Designing a minibinder against a Chloroflexota metallopeptidase family protein

The target is a metallopeptidase family protein from Chloroflexota, possibly a single domain of it. Its site spans several helices and adjoining loops, where leucine-rich patches lie among charged residues, many of them arginines.

Target sequence: MRRRRLRITPELVERVWSEILAALPPDLRRAVDNLAVLLEEEPDPEHRQALGLPPGEHLYGMFEGPAWAERERAPIAWPSRIRIFRRPLEADFGDDPFRLRAELRRTLLHELGHYFGLSEEAMSRLGLE

The starting design, a 63-residue minibinder: YNFYLSPEERFELVRADEAEIEELVREKGLSPKQTEFVRWILGQFREDAEAARQGRLPPWLIR

Folding the sequences together gives this model.
């Protein structure tokens, strides 16, 4: 029997992100109005080096651009962005559609924490790694 | 460590109590917005852990 692997599509990312937005309290939801979510195939080597990732460790997403507090201080010309990397997520979770969707959500939530200015250490202490 | 956690392990990780949250707020100087986000996201993970403990799929997996 041929097994169909779940693919991460722009539609799936949009659906998961929309569910996160709908669950946010109103003032947090308003804070993310300028946050864009982009689906890309994989991180480039410069992204990996800038983040200091060990060789072979998959990068599922990253936050890029001004954090919310910076945007509150002054007008900023470009959007803040969460990048989601399709191939690493599919490689690790593509055989389990429920797990794939859960890990996509977890990745989006992790990067949202960075938008609100939480460090990796703070998120690790909270179990949001 | 393994980034594939069972539902029970996720429950253990999100059991941070109010004292631990307050310590994080004080230690890192979290703003009110950051504190609200921390409380909200921990609530989300607690709902997921509770559903898993009851043998239910989280609501966001069903939609």

All structures and outcomes here are computed predictions, and none has been measured. Each trial mutates the running best, initially the starting design, and is compared with it. Mutations carry forward only when the variant becomes the running best.

What is the expected effect of R10L with E20A? Binding is expected to stay about the same. In the binder's first helix, Leu10 removes a positive charge near target Arg106, and Ala20 gives up a glancing contact with target Arg125.

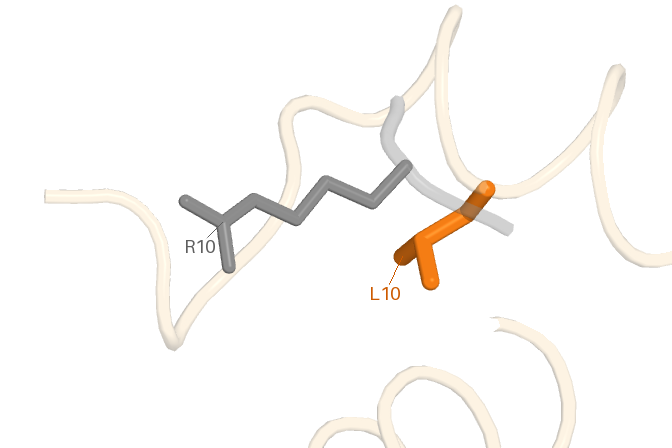
R10L, with the old binder laid onto the new pose, the old side chain gray and the new one orange; target residues, otherwise blue, are too distant to be drawn. Only one of the repeated predictions is pictured each time, with dashes for its possible hydrogen bonds; a bond that most other predictions lack is treated as absent in the text.

Is the R10E and L30M variant predicted to gain or lose affinity? Probably neither. Binder Glu10 finds no lasting partner despite its reversed charge, while Met30, in the loop between the helices, rests on target Leu118 as leucine does.

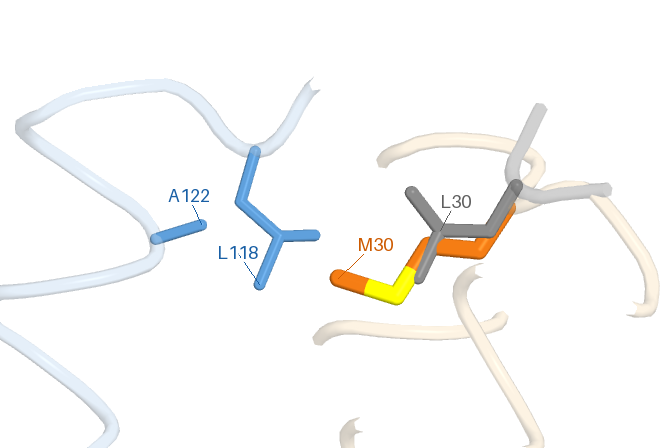
L30M beside target Leu118 and Ala122.

Does L42W hurt binding? No, it is predicted to help, and the variant becomes the running best. Leu42, in the binder's second helix, lies against target Leu126, whereas Trp42 has no consistent contact with the target. The contacts do not explain the gain.

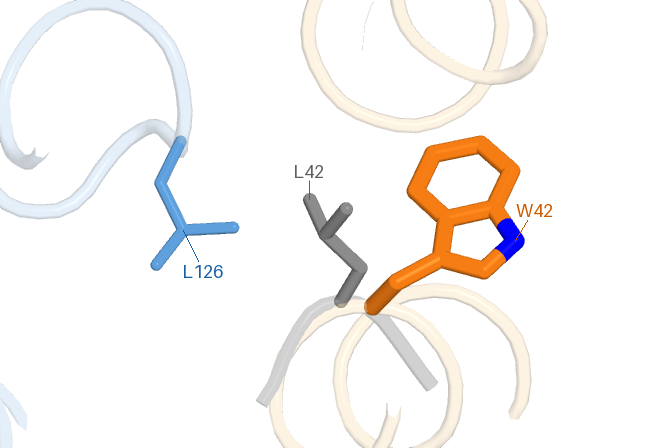
L42W with target Leu126.

Does K28L enhance affinity, reduce it or leave it alone? It is predicted to be neutral. This first-helix position trades a salt bridge with target Glu121 for nonpolar contact with target Ala122, and the two may be of similar value.

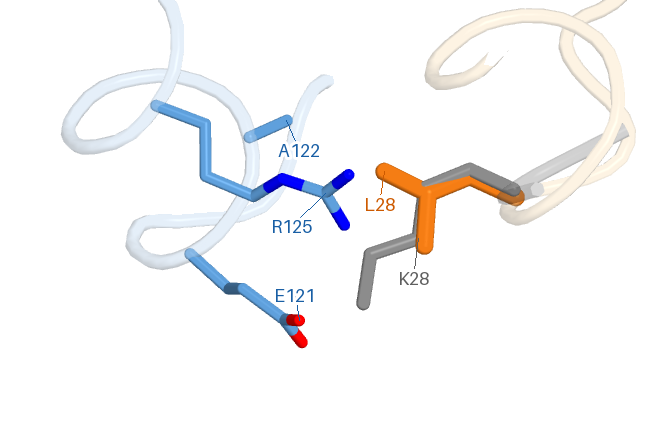
K28L with target Glu121, Ala122 and Arg125.

Are L5V and E36L tolerated without loss of affinity? Yes, predicted affinity is about unchanged. Binder loop residue 5 loses a backbone hydrogen bond to target Arg99. In the second helix, Leu36 removes a negative charge near target Asp27 and touches target Pro25 as well as Leu28. A loss and a gain may cancel, or both may be unimportant.

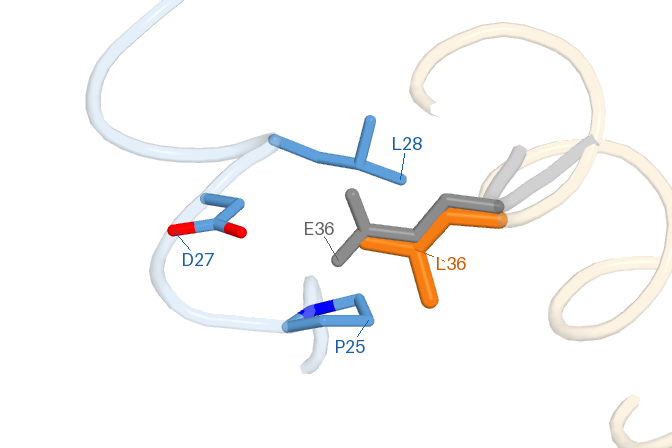
E36L with target Pro25, Asp27 and Leu28.

What should F3I with E20K do to binding? No real effect is expected. In the binder's opening loop, Phe3 grazes target Arg99, and Ile3 grazes target Ala102 instead. Binder residue 20 only brushes target Arg125 with either charge.

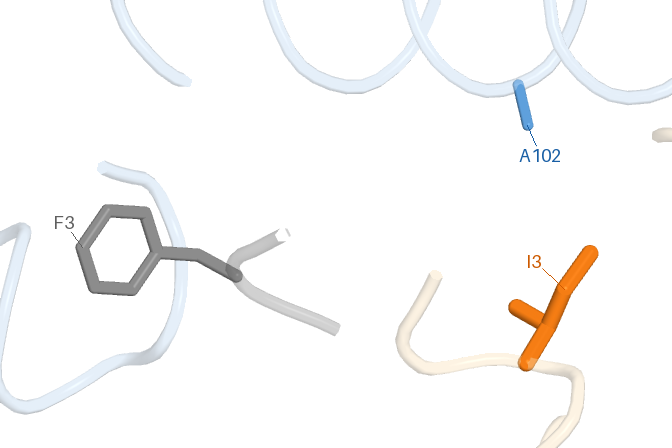
F3I near target Ala102, with the old binder laid onto the new pose.

Is the L24F and W40F variant predicted to gain or lose affinity? Neither, as its predicted affinity roughly holds. Phe24, in the binder's first helix, adds target Leu126 to its contacts with Ala122 and Arg125. In the second helix, Phe40 lacks tryptophan's ring NH and loses the hydrogen bond to the backbone of target Ala23. The smaller ring still covers target Ala23, Leu24 and Pro25 but no longer reaches Leu28 or Leu109. The mutations may offset each other.

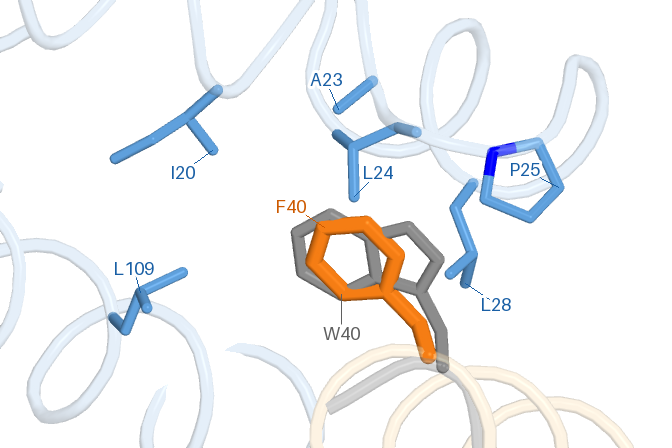
W40F with target Ile20, Ala23, Leu24, Pro25, Leu28 and Leu109.

Does Q34V with V38L harm binding? Yes, predicted binding suffers greatly. Both sit in the binder's second helix. Gln34 hydrogen-bonds to the backbone of target Phe116 and Gly117, whereas Val34 cannot and meets target Trp68 instead. Binder Leu38 keeps valine's partners, target Leu118 and Leu126, but the binder as a whole shifts. Extra bulk at 38 or a poorly fitting branched residue at 34 could be responsible.

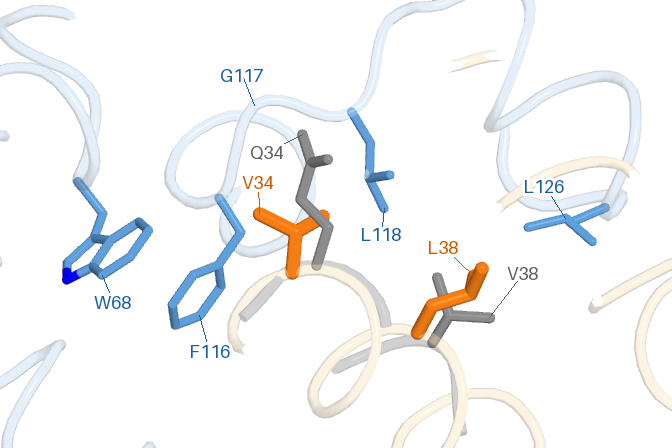
Q34V and V38L with target Trp68, Phe116, Gly117, Leu118 and Leu126.

Is D17R with V38A enhancing, reducing or neutral for affinity? It is predicted to be enhancing, and both mutations join L42W in the running best. In the binder's first helix, Asp17 has no stable partner, while Arg17 just reaches target Leu126 and Gly127. Binder Ala38 keeps target Leu126 but lets go of Leu118, and binder Phe3 settles against target Phe98 and Arg99. Longer reach at 17 and less bulk at 38 are both plausible causes, which this trial cannot separate.

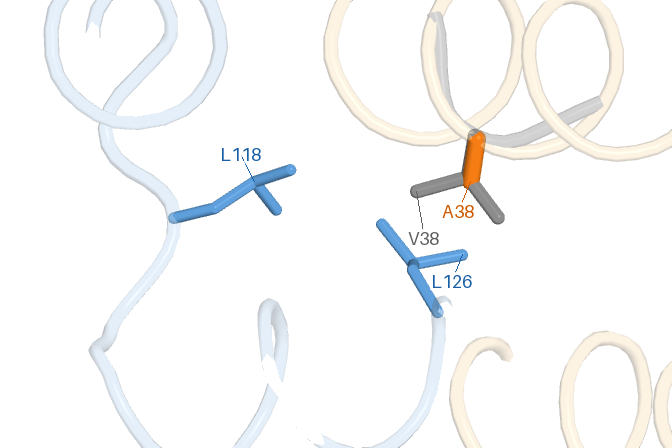
V38A with target Leu118 and Leu126.

Can the binder take A38I and W60R without losing affinity? No, affinity is predicted to fall. Trp60, in the binder's closing loop, lies against target Glu19, Ala102 and Arg105 and makes a backbone hydrogen bond to Arg101. Arg60 keeps none of this, perhaps because the target's arginines repel it. Binder Ile38 regains target Leu118, but binder Lys28 loses its salt bridge, and either mutation may contribute to the decline.

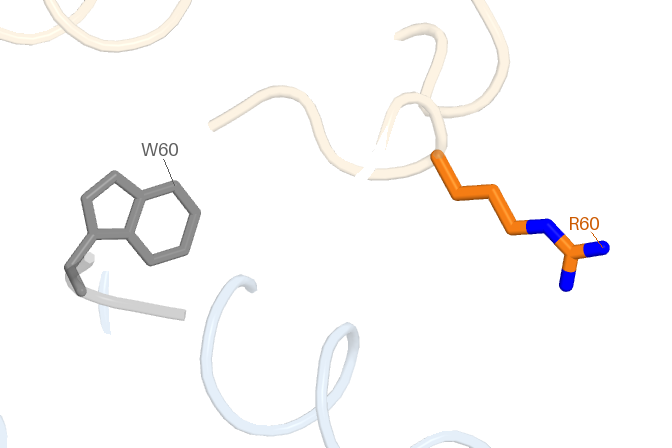
W60R, with the old binder laid onto the new pose and no target residue near enough to be drawn.

What effect is expected from E23R with W42V? They are expected to enhance binding, and both enter the running best, so valine replaces the earlier tryptophan. Binder Val42 lightly touches target Leu126, and binder Arg17 sits more firmly on target Gly127. Yet Arg23, in the first helix, brings a positive charge close to target Arg125, so the contacts offer no clear explanation.

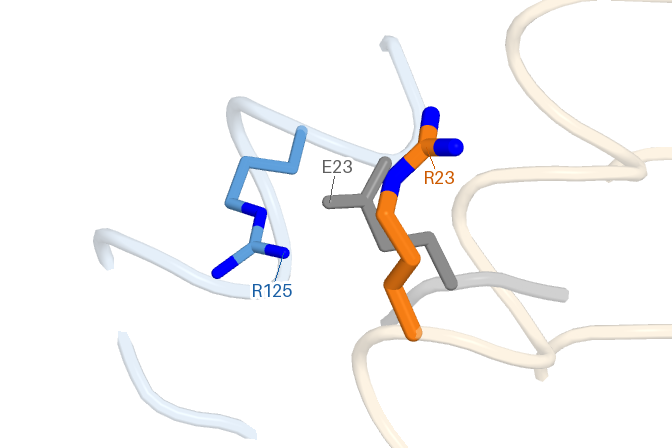
E23R beside target Arg125.

Is affinity expected to rise or fall with I21E and L61S? It is expected to fall. Leu61, in the binder's closing loop, contacts target Phe98 and Arg101. Ser61 keeps only Phe98, and binder Arg63 loses its backbone hydrogen bond to Arg101. In the first helix, Glu21 presses a charged side chain against target Leu126, which isoleucine only skims. A looser loop or that chemical mismatch could account for the loss.

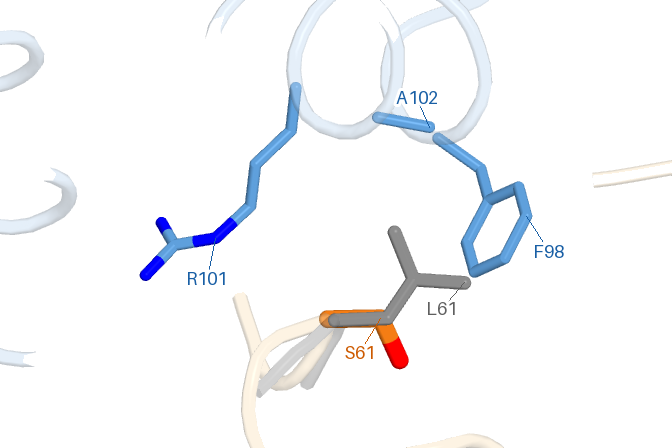
L61S with target Phe98, Arg101 and Ala102.

Do F3P and F45A weaken binding? Yes, modelled binding suffers. Binder Phe3 covers target Phe98, Arg99 and Ala102, and Phe45, in the second helix, rests on target Gly127. Neither replacement holds a contact. Lost aromatic packing is the likely cause, though the share of each ring is unknown.

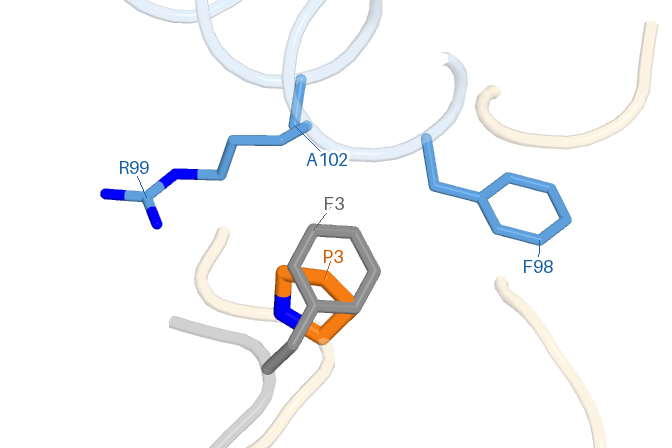
F3P with target Phe98, Arg99 and Ala102.

How should R17Q with R63Q be classed for affinity? The prediction is neutral. Binder Gln17 stays on target Leu126, though not Gly127. The binder's last residue, now Gln63, keeps its backbone hydrogen bond to target Arg101. Neither position seems to require a positive charge.

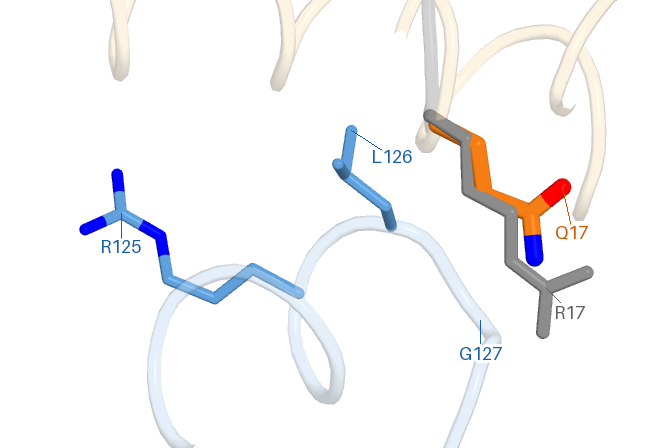
R17Q with target Arg125, Leu126 and Gly127.

Is Q34M with F45Y tolerated? Yes, with computed affinity about unchanged. Binder Met34 gives up glutamine's hydrogen bonds but lies along target Gly117 and Leu118, while binder Tyr45 gains hydrogen bonds to the backbone of target Leu126 and Gly127. The bonds at 34 thus appear dispensable or replaceable, so their loss may not be what drives the large drop with Q34V and V38L.

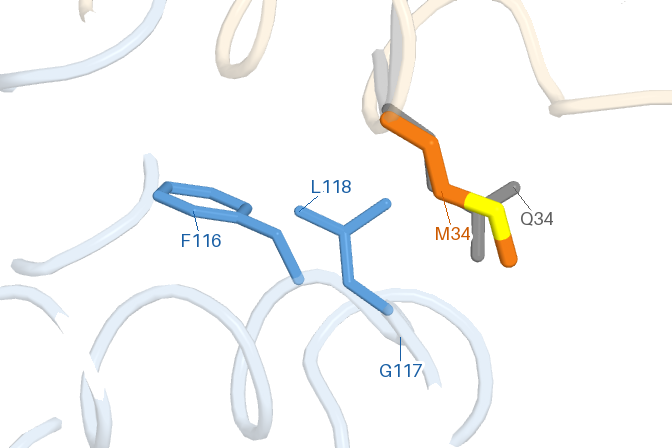
Q34M with target Phe116, Gly117 and Leu118.

What are Y4N and E36Y expected to do to binding? They are expected to make little difference. Asn4, in the binder's opening loop, loses tyrosine's hydrogen bond and packing with target Arg99. Binder Tyr36 removes the charge near target Asp27 and contacts target Pro25 and Leu28. The trade resembles that of L5V with E36L.

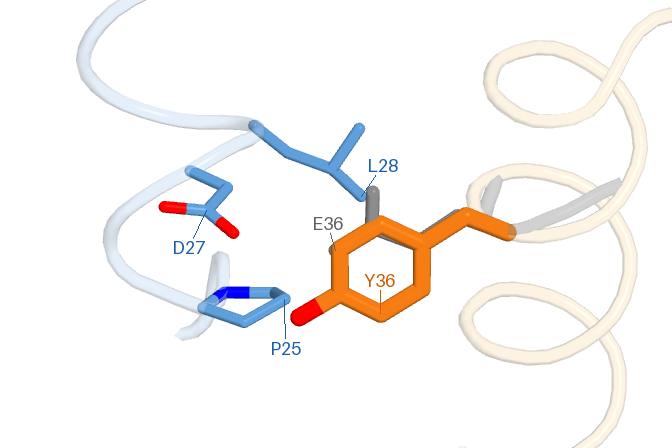
E36Y with target Pro25, Asp27 and Leu28.

Is the R17D variant expected to gain or lose affinity? It is predicted to lose a great deal. Restoring the binder's original aspartate removes the contacts with target Leu126 and Gly127, and binder Phe3 comes away from target Phe98. This lone mutation shows that position 17 matters in the model. Since glutamine appears acceptable, aspartate is probably too short, or its charge is unwelcome near the target's acidic C-terminal end.

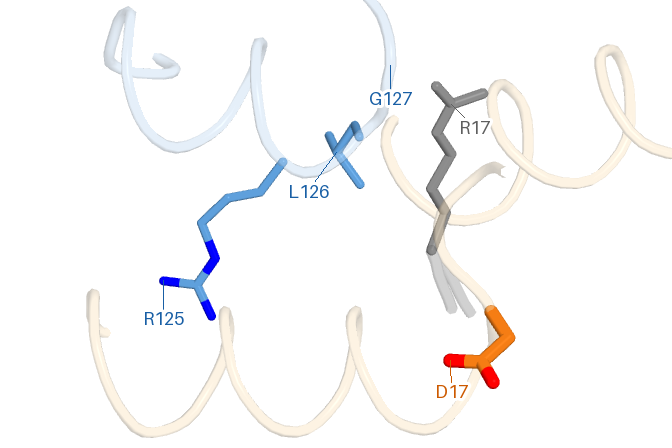
R17D with target Arg125, Leu126 and Gly127.

The best design overall combines D17R, E23R, V38A and L42V, and is predicted to bind far better than the starting design.

Its sequence: YNFYLSPEERFELVRAREAEIERLVREKGLSPKQTEFARWIVGQFREDAEAARQGRLPPWLIR

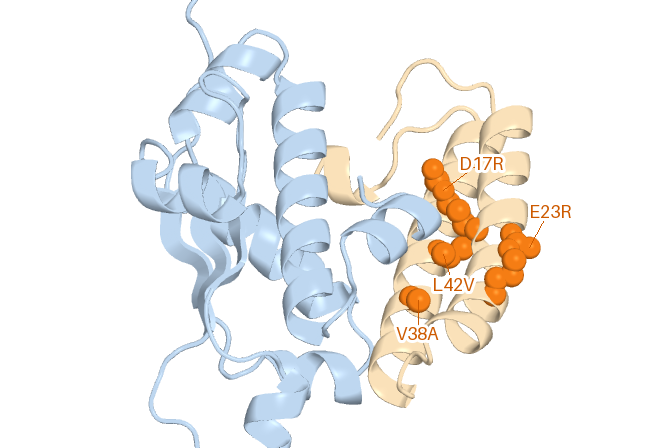
The whole final complex, with the target pale blue, the binder pale orange and the side chains that differ from the start as orange spheres.

The predictions favor a nonpolar core on the binder's second helix. Binder Phe37 sits among target Leu28, Leu112, Phe116 and Leu118, and binder Ile41 meets target Leu109 and Leu128, although no trial varies either. An aromatic residue at binder position 40 covers target Ala23 to Pro25. Alanine is the favored choice at 38, with the caution that every mutation there comes paired with another.

Along the first helix, the clearest preference is for a long polar side chain at 17, arginine or glutamine, that reaches target Leu126. A nonpolar residue at binder position 24 lies on the same patch. Salt bridges from binder Glu20 and Glu27 to target Arg125, and from binder Lys28 to target Glu121, line the edge, though the last can be traded for packing. Binder positions 10, 20, 30 and 36 appear permissive, and the contacts give no rule for 23 or 42.

Around target Phe98 to Arg105, the predictions favor large nonpolar loop residues, namely binder Phe3, Trp60 and Leu61, and they favor an aromatic ring at binder position 45 beside target Gly127. Above all, they argue against aspartate at 17. On the weaker evidence of paired mutations, they also discourage valine at 34, bulk at 38, glutamate at 21, arginine at 60 and small side chains at 3, 45 and 61.